# Fitting a helical minibinder to a VapC toxin

An arginine on one of the target's helices stood at the busiest point of the binding site, with aromatic and acidic side chains of the starting binder gathered around it. The target was a VapC family toxin from a type II toxin-antitoxin system of Nostocales, and the minibinder had 79 residues. All structures and binding effects described here were computed, and none was measured.

Target sequence: MYLLDTNHCTFLIEAEPKVVNHFRELGQVTLATSATVAGELRFMSQNSQQETANFIKIRAFLNRIDIYPIDAETAEVYGDFKSEIIKRFAVKEKSKRQTTKLQEIGIGENDLWIAATALRHSLILVTSDSDFQRMRQVREFSVESWI

Starting binder: DEEAESVIAFLAYFFEYFGEDDDDEGLEEDLIEAIDYLKEIAKDYPDDPDIVERAKEVIKILSEALEEYRRRRRRRRRR

Predicted structure:
């Protein structure tokens, strides 16, 4: 099962040829995304000059894919993984690790929630963002790019 | 009219790849909603015969998928 990041959801919604062609080659597959990505897509549908067209496409897309919630088990994975990431990439001073923000080490909070969702459910994360490869130095999870 | 073409293109390909999951109860409603949007596009662009023709082609494809889904549902209920 594939867990799509925001960019890959957008590539499908905008019919990006390379991503559509890869999707066609997979045949009958289950597609998923995280609750945080679904929220970003809903926000995008409301802030576009082309609100009607984007609303139609995003609604049809989200109605047909699985949306994984942030449940208690995902939150546990997120918190543990965040601590491990900070220990790996932050400055060596231990007291500074307690106040280190993910953005100071170049990793977004939404990306970490996506990775935690993939880890929690053993999903193949579909992304081209190199930050996930940095996260994979800390914990192994499956990553593919469709572009 | 680029927005209309974008919706038509997306709906044309996206529903093609959903599987034969017999328990996909939401598929009927999603297909009906997509067909309704395409009908509105055809009505909203009467001066663009290419858009109207493309919308009608995709409506036919989705309508055939809807009929196939309904046929499978009737067979399951008779078991």
């Amino acid at each position: 099962m594939y867990l799509l990041d925001t960019n890959h959801c957008t590539f499908l919604i905008e019919a990006e040829p390379k991503v559509v062609n890869h999707f066609r080659e997979l045949g009958q597959v289950t597609l998923a995304t995280s609750a945080t990505v679904a929220g970003e897509l809903r926000f995008m549908s409301q802030n576009s000059q082309q609100e009607t067209a984007n609303f139609i496409k995003i609604r049809a897309f989200l109605n047909r894919i699985d949306i994984y919630p942030i449940d208690a088990e995902t939150a546990e994975v997120y918190g543990d993984f965040k601590s491990e990431i900070i220990k790996r990439f932050a400055v060596k001073e231990k007291s500074k690790r307690q106040t280190t923000k993910l953005q100071e080490i170049g990793i977004g909070e939404n990306d970490l929630w996506i990775a935690a969702t993939a880890l929690r459910h053993s999903l193949i994360l579909v992304t081209s963002d190199s930050d996930f490869q940095r996260m994979r130095q800390v914990r192994e999870f499956s990553v593919e790019s469709w572009i | 009219d680029e927005e209309a073409e974008s919706v038509i293109a997306f709906l044309a390909y996206f529903f093609e790849y959903f599987g034969e999951d017999d328990d996909d109860e939401g598929l009927e409603e999603d297909l009906i909603e997509a067909i309704d949007y395409l009908k509105e596009i055809a009505k909203d662009y009467p001066d663009d015969p290419d858009i109207v023709e493309r919308a009608k082609e995709v409506i036919k494809i989705l309508s055939e998928a809807l009929e196939e889904y309904r046929r499978r549902r009737r067979r399951r209920r008779r078991r």

The binder's first helix laid aromatic residues against a largely hydrophobic patch that included target Leu12, Ile13, Phe23 and Phe61. Its second helix brought carboxylates to target Arg59 and to that central arginine, Arg64. Each trial made replacements in the best binder so far, called the reference, and was compared with it.

## Trial 1: Y17F

Binder Tyr17, in the first helix, lay against target Phe23 and Arg24 and hydrogen-bonded to the arginine. Removing its hydroxyl with Y17F was predicted to be advantageous, and the variant became the reference. Phe17 kept the packing without the hydrogen bond, while binder Glu16 formed a salt bridge to Arg24 and binder Tyr13 lost touch with Phe23. These shifts did not clearly explain the gain.

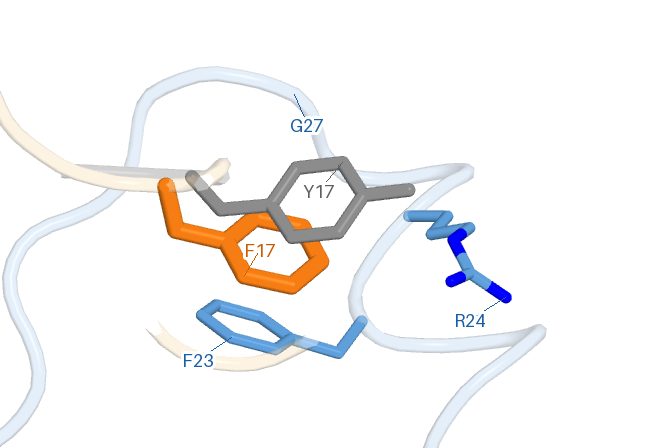
Y17F beside target Phe23, Arg24 and Gly27, with the old side chain gray, the new one orange and target residues blue. Dashes in these pictures mark polar contacts in a single prediction; a bond that most other predictions lack is treated as absent in the text.

## Trial 2: E3F, E29Q and E33D

Binder Glu3 rested on target Gln50 and Ala53. In the second helix, binder Glu29 had no steady partner and Glu33 formed a salt bridge with target Arg59. Replacing all three was predicted to be severely damaging. No reliable pose emerged, so contacts could neither explain the loss nor assign it to one replacement.

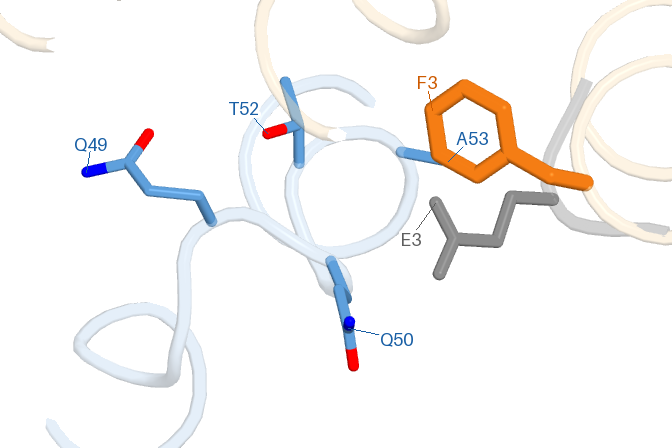
E3F with target Gln49, Gln50, Thr52 and Ala53.

## Trial 3: F15W, G26W and D30H

These binder positions surrounded target Arg64: Phe15 packed against it, Gly26 grazed it, and Asp30 paired with its charge. Predicted affinity decreased sharply. Trp26 covered target Ala60, Asn63 and Arg64, but Trp15 found no steady partner and His30 touched only Ala60. The salt bridges from binder positions 24 and 30 to Arg64 disappeared, suggesting that added bulk was a poor substitute for charge pairing.

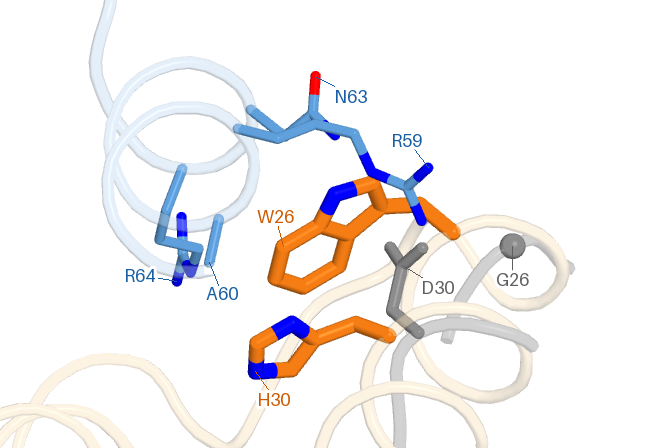
D30H and G26W near target Arg59, Ala60, Asn63 and Arg64, with the old binder laid onto the new pose.

## Trial 4: V7T and E33S

Binder Val7 touched target Ala53, and binder Glu33 paired with target Arg59. The two replacements were predicted to boost binding and were carried forward. Thr7, shaped like valine but bearing a hydroxyl, packed against and hydrogen-bonded to target Lys57. Ser33 touched target Ile56 and hydrogen-bonded to Arg59, while binder Phe14 and Phe15 gained contact with target Ala60. Shorter or more polar side chains may have seated the helices better, although neither replacement was tested alone.

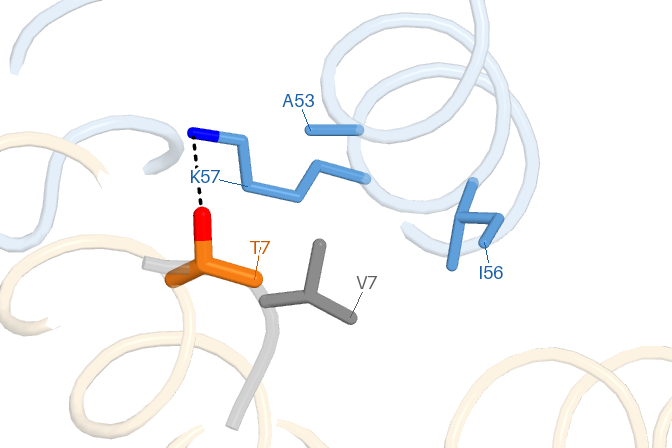
V7T with target Ala53, Ile56 and Lys57.

## Trial 5: S6R

Binder Ser6 hydrogen-bonded to the backbone of target Glu14. S6R was predicted to be tolerated, with no clear gain, so the reference stayed. Arg6 kept that bond and added a salt bridge to target Glu16. An exposed ion pair may repay little more than the cost of displacing water and restraining a long side chain.

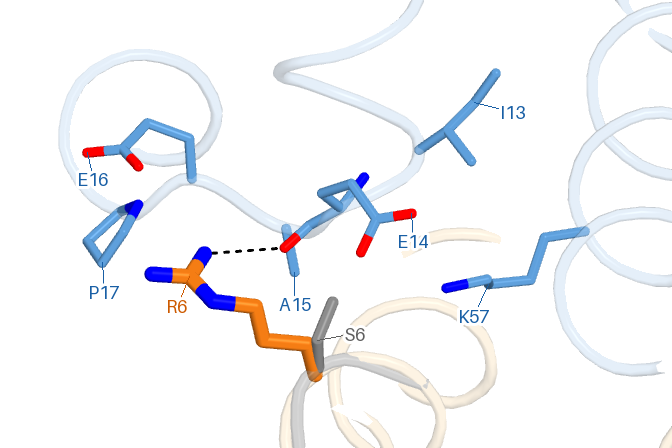
S6R beside target Ile13 through Pro17 and Lys57.

## Trial 6: F14L

Binder Phe14 sat against target Ala60, Phe61 and Arg64. With leucine in its place, predicted affinity decreased. Leu14 reached the same residues, but binder Phe15 left Ala60, and the hydrogen bond from the backbone of binder Gly26 to Arg64 was lost. A broad, flat ring probably fitted between the target's phenylalanine and arginine better than a smaller, branched chain.

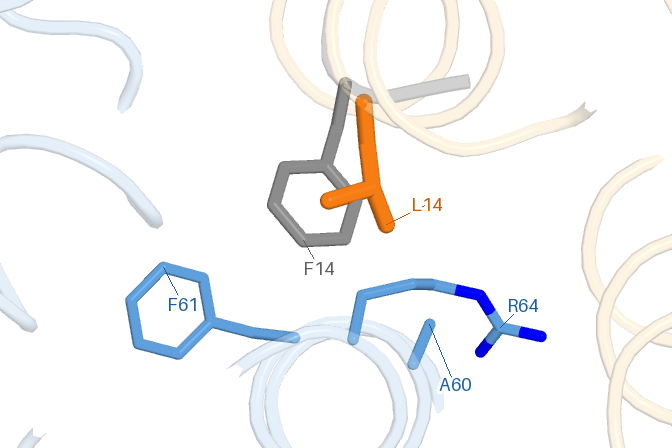
F14L against target Ala60, Phe61 and Arg64.

## Trial 7: S6M and F17Q

Binder Ser6 bonded to the backbone of target Glu14, while binder Phe17 spanned target Phe23 and Arg24. This pair of replacements was predicted to diminish binding greatly. Met6 merely leaned on Glu14, and Gln17 touched only Phe23. Binder Phe10 also lost target Phe61, and binder Phe15 lost target Arg64, so the cost may have come from loosened packing along the first helix.

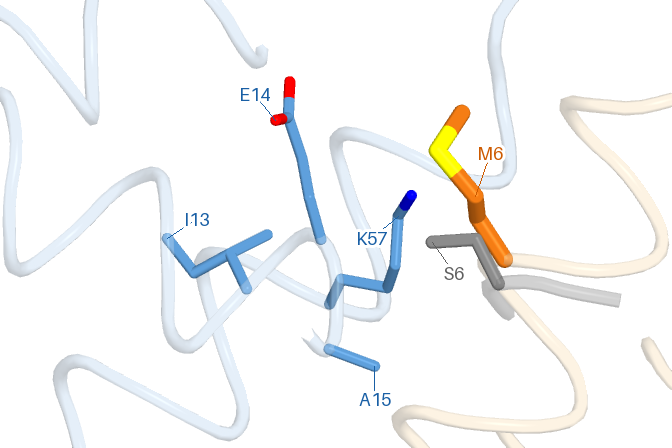
S6M near target Ile13, Glu14, Ala15 and Lys57.

## Trial 8: D30E

Binder Asp30 formed salt bridges with target Arg59 and Arg64 and a hydrogen bond with target Asn63. Lengthening it by one methylene group was predicted to be highly damaging. Glu30 retained Asn63 and Arg64 but lost Arg59. Binder Phe15 and Gly26 also let go of Arg64, and binder Thr7 lost its hydrogen bond to target Lys57. Since the charge was unchanged, the site apparently depended on exactly where the carboxylate sat.

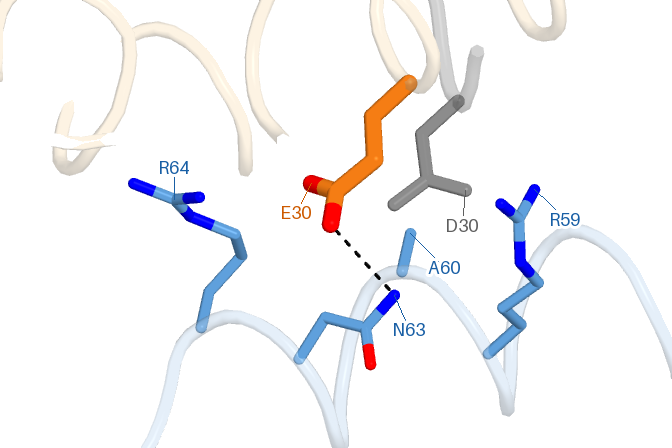
D30E among target Arg59, Ala60, Asn63 and Arg64.

## Trial 9: Y13L and F17Y

Binder Tyr13 hydrogen-bonded to the backbone of target Leu12 and packed against Ala15, Val20 and Phe23. One turn along, binder Phe17 touched target Phe23 and Arg24. Predicted affinity decreased when both were replaced. Leu13 met Val20, Phe23 and Arg24 but lost Ala15 and could not supply the hydrogen bond, while Tyr17 kept only Phe23. Losing the polar anchor at position 13 was a plausible cause, though not an isolated one.

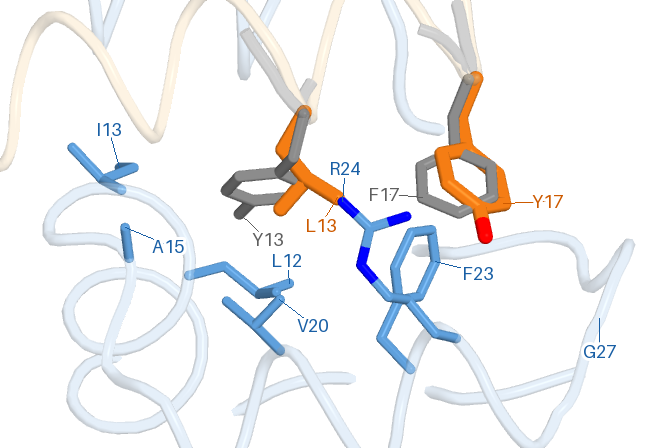
Y13L and F17Y with target Leu12, Ala15, Val20, Phe23 and Arg24.

## Trial 10: S6N, F17I and D30E

Binder Ser6 met target Glu14, binder Phe17 met target Phe23 and Arg24, and binder Asp30 linked target Arg59, Asn63 and Arg64. The combination was predicted to diminish binding severely. Asn6 hydrogen-bonded to Glu14 and Ile17 kept Phe23, but Glu30 paired with neither arginine. Binder Glu3 also came close to the like charge of Glu14. Given trial 8, D30E could have accounted for much of the loss.

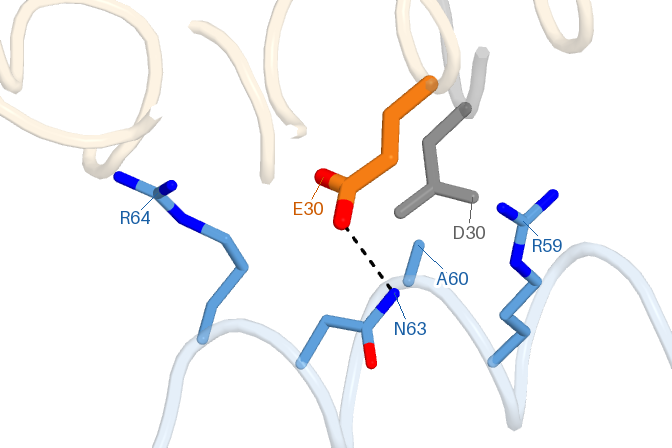
D30E with target Arg59, Ala60, Asn63 and Arg64.

## Trial 11: E3F, S33D and Y37L

Binder Glu3 only brushed target Gln50, Ala53 and Asn54. Binder Ser33 touched target Ile56 and Arg59, and binder Tyr37 lay on target Thr52, Ala53 and Ile56. Predicted affinity increased, and this variant became the reference. Phe3 packed against Gln50 and Ala53, Leu37 against Ala53 and Ile56, and Asp33 formed a salt bridge with Arg59. Better nonpolar cover and charge pairing may both have helped. Phe3 and Asp33 had also appeared in trial 2, so their effect seemed to depend on the surrounding sequence.

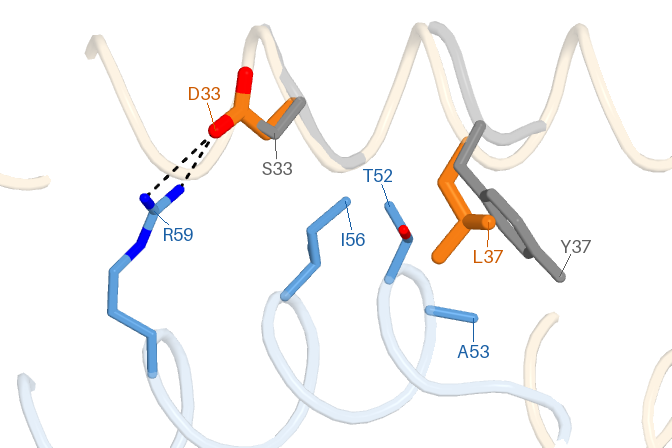
Y37L and S33D with target Thr52, Ala53, Ile56 and Arg59.

## Trial 12: F18Y

Binder Phe18 lay against target Phe23 and Arg64. F18Y left predicted affinity about the same and was not kept. Tyr18 made the same contacts, suggesting that the ring did the work and the hydroxyl had room but no useful partner.

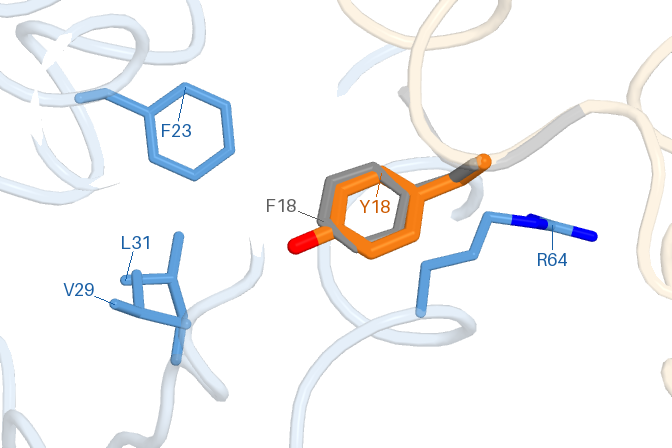
F18Y near target Phe23, Val29, Leu31 and Arg64.

## Trial 13: A9V and F17Y

Binder Ala9 scarcely reached target Ala15, and binder Phe17 rested on target Phe23 and Arg24. The replacements were predicted to be tolerated, leaving the reference in place. Val9 packed on Ala15. Tyr17 kept Phe23 but traded Arg24 for target Gly27, hydrogen-bonding to the backbone there and at target Val29. These new contacts may simply have offset what was given up.

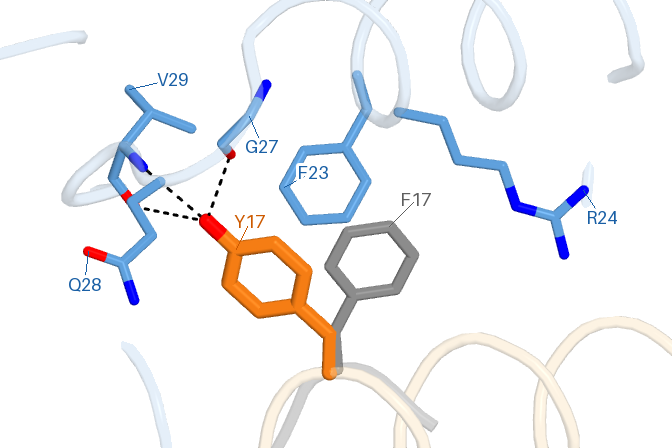
F17Y with target Phe23, Arg24, Gly27, Gln28 and Val29.

## Trial 14: Y13W

Binder Tyr13 packed against target Leu12, Ala15, Val20 and Phe23 and bonded to the Leu12 backbone. Tryptophan made no clear difference to predicted binding and was not adopted. Trp13 preserved all these contacts, probably because it too combines an aromatic surface with a hydrogen-bond donor.

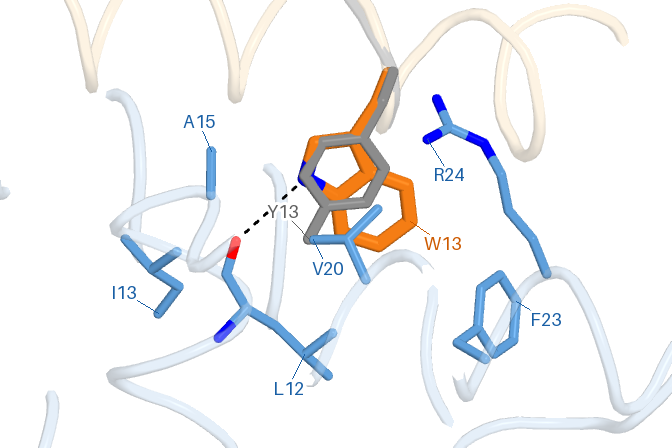
Y13W against target Leu12, Ile13, Ala15, Val20, Phe23 and Arg24.

## Trial 15: Y13K, F14E and A34R

Binder Tyr13 covered the patch from target Leu12 to Phe23, binder Phe14 covered target Ala60, Phe61 and Arg64, and binder Ala34 grazed target Ile56. Introducing charges at all three positions was predicted to be very damaging. The variant had no dependable pose. Exchanging two rings for charged groups on a hydrophobic surface was a likely cause, since burying charge is costly.

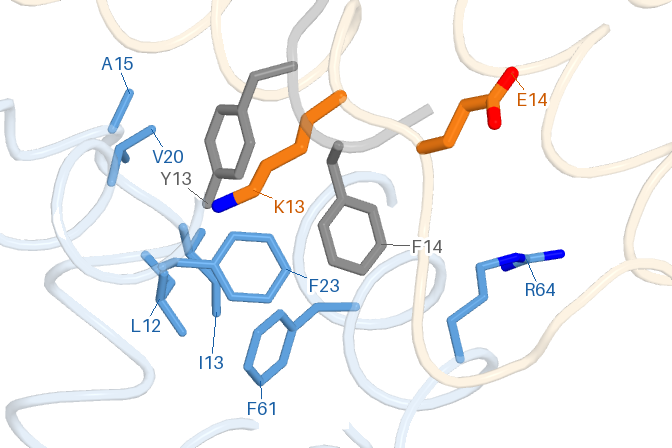
Y13K and F14E near target Leu12, Val20, Phe23, Phe61 and Arg64, with the variant laid onto the earlier design's pose.

## Trial 16: E29W, D30N and L37Y

Binder Glu29 now paired with target Arg59, and binder Asp30 with both Arg59 and Arg64. Binder Leu37 touched target Ala53 and Ile56. Predicted affinity decreased steeply, and the complex could not be modelled with confidence. Removing two negative charges opposite the arginines offered a possible reason, but the replacements could not be separated.

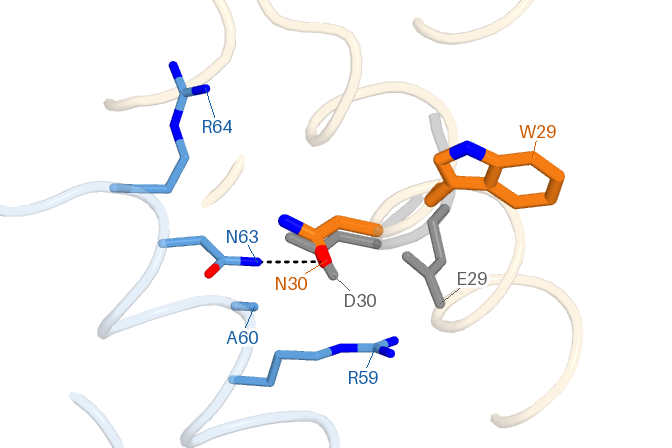
D30N and E29W with target Arg59, Ala60, Asn63 and Arg64.

## Trial 17: Y13W, F17A and E29Q

Binder Tyr13 was anchored at target Leu12, binder Phe17 lay on target Phe23 and Arg24, and binder Glu29 paired with target Arg59. The set was predicted to be tolerated but did not displace the reference. Trp13 kept the tyrosine's contacts, whereas Ala17 and Gln29 hardly reached the target. A ring at position 17 thus appeared dispensable, at least beside Trp13.

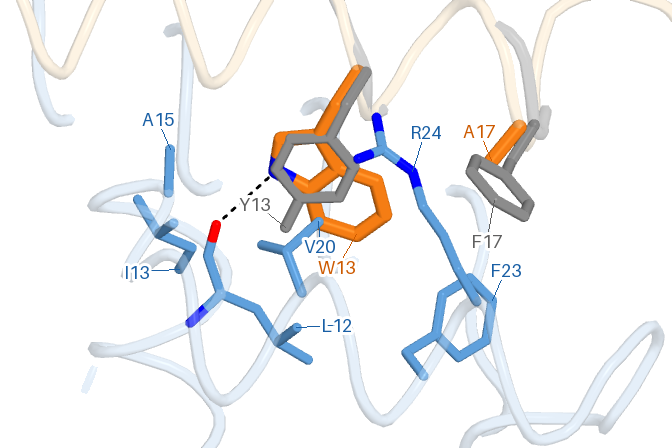
Y13W and F17A with target Leu12, Ala15, Val20, Phe23 and Arg24.

## Trial 18: F3N

Binder Phe3 packed against target Gln50 and Ala53. Predicted affinity was essentially unchanged by F3N, and the reference stood. Asn3 gave up Ala53 but touched and hydrogen-bonded to Gln50. This edge of the site seemed to accept either polar or nonpolar contact, so Phe3 alone was unlikely to explain trial 11.

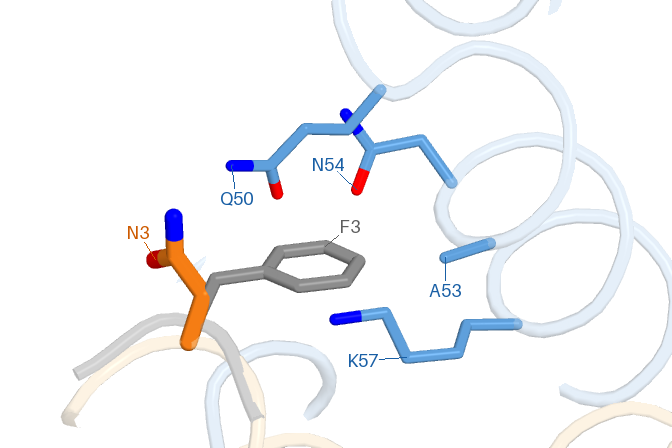
F3N near target Gln50, Ala53, Asn54 and Lys57.

## Trial 19: E29Q

Binder Glu29 lay against target Arg59 and formed a salt bridge with it. Neutralizing it was predicted to be tolerated, without benefit, and the replacement was not kept. Gln29 made only glancing contact. With binder Asp30 and Asp33 also placed to pair with Arg59, this carboxylate was probably redundant.

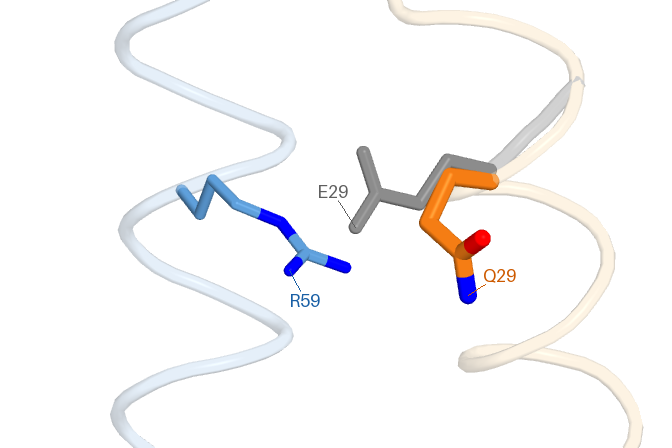
E29Q beside target Arg59.

## The final design

The best design was the reference established in trial 11. It differed from the start by E3F, V7T, Y17F, E33D and Y37L, had a confidently modelled interface, and was predicted to bind far better.

Final binder: DEFAESTIAFLAYFFEFFGEDDDDEGLEEDLIDAIDLLKEIAKDYPDDPDIVERAKEVIKILSEALEEYRRRRRRRRRR

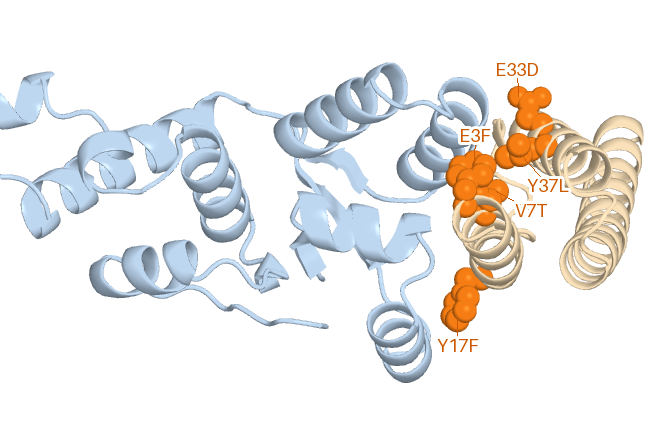
The whole final complex, with the target pale blue, the binder pale orange and side chains that differ from the start as orange spheres.

## What this target wants from a binder

The predictions favored a precisely placed aspartate at binder position 30, between target Arg59 and Arg64 and within reach of Asn63. Every variant that replaced it fared far worse, including the one with glutamate alone.

They also favored an aromatic face on the first helix: phenylalanine at binder position 14 against target Phe61 and Arg64, and a ring with a hydrogen-bond donor, tyrosine or tryptophan, at position 13 beside the target Leu12 backbone. Binder Phe10, Phe15 and Phe18 completed this face, although Phe10 was never varied. Binder Thr7 at target Lys57, Asp33 at Arg59 and Leu37 at Ile56 came with predicted gains, but only in combinations.

Binder positions 3, 6, 17 and 29 allowed more variety, and extra contacts there did not reliably raise predicted affinity. The predictions argued against moving or removing the carboxylate at position 30, shrinking the ring at position 14, and placing charges on the aromatic face.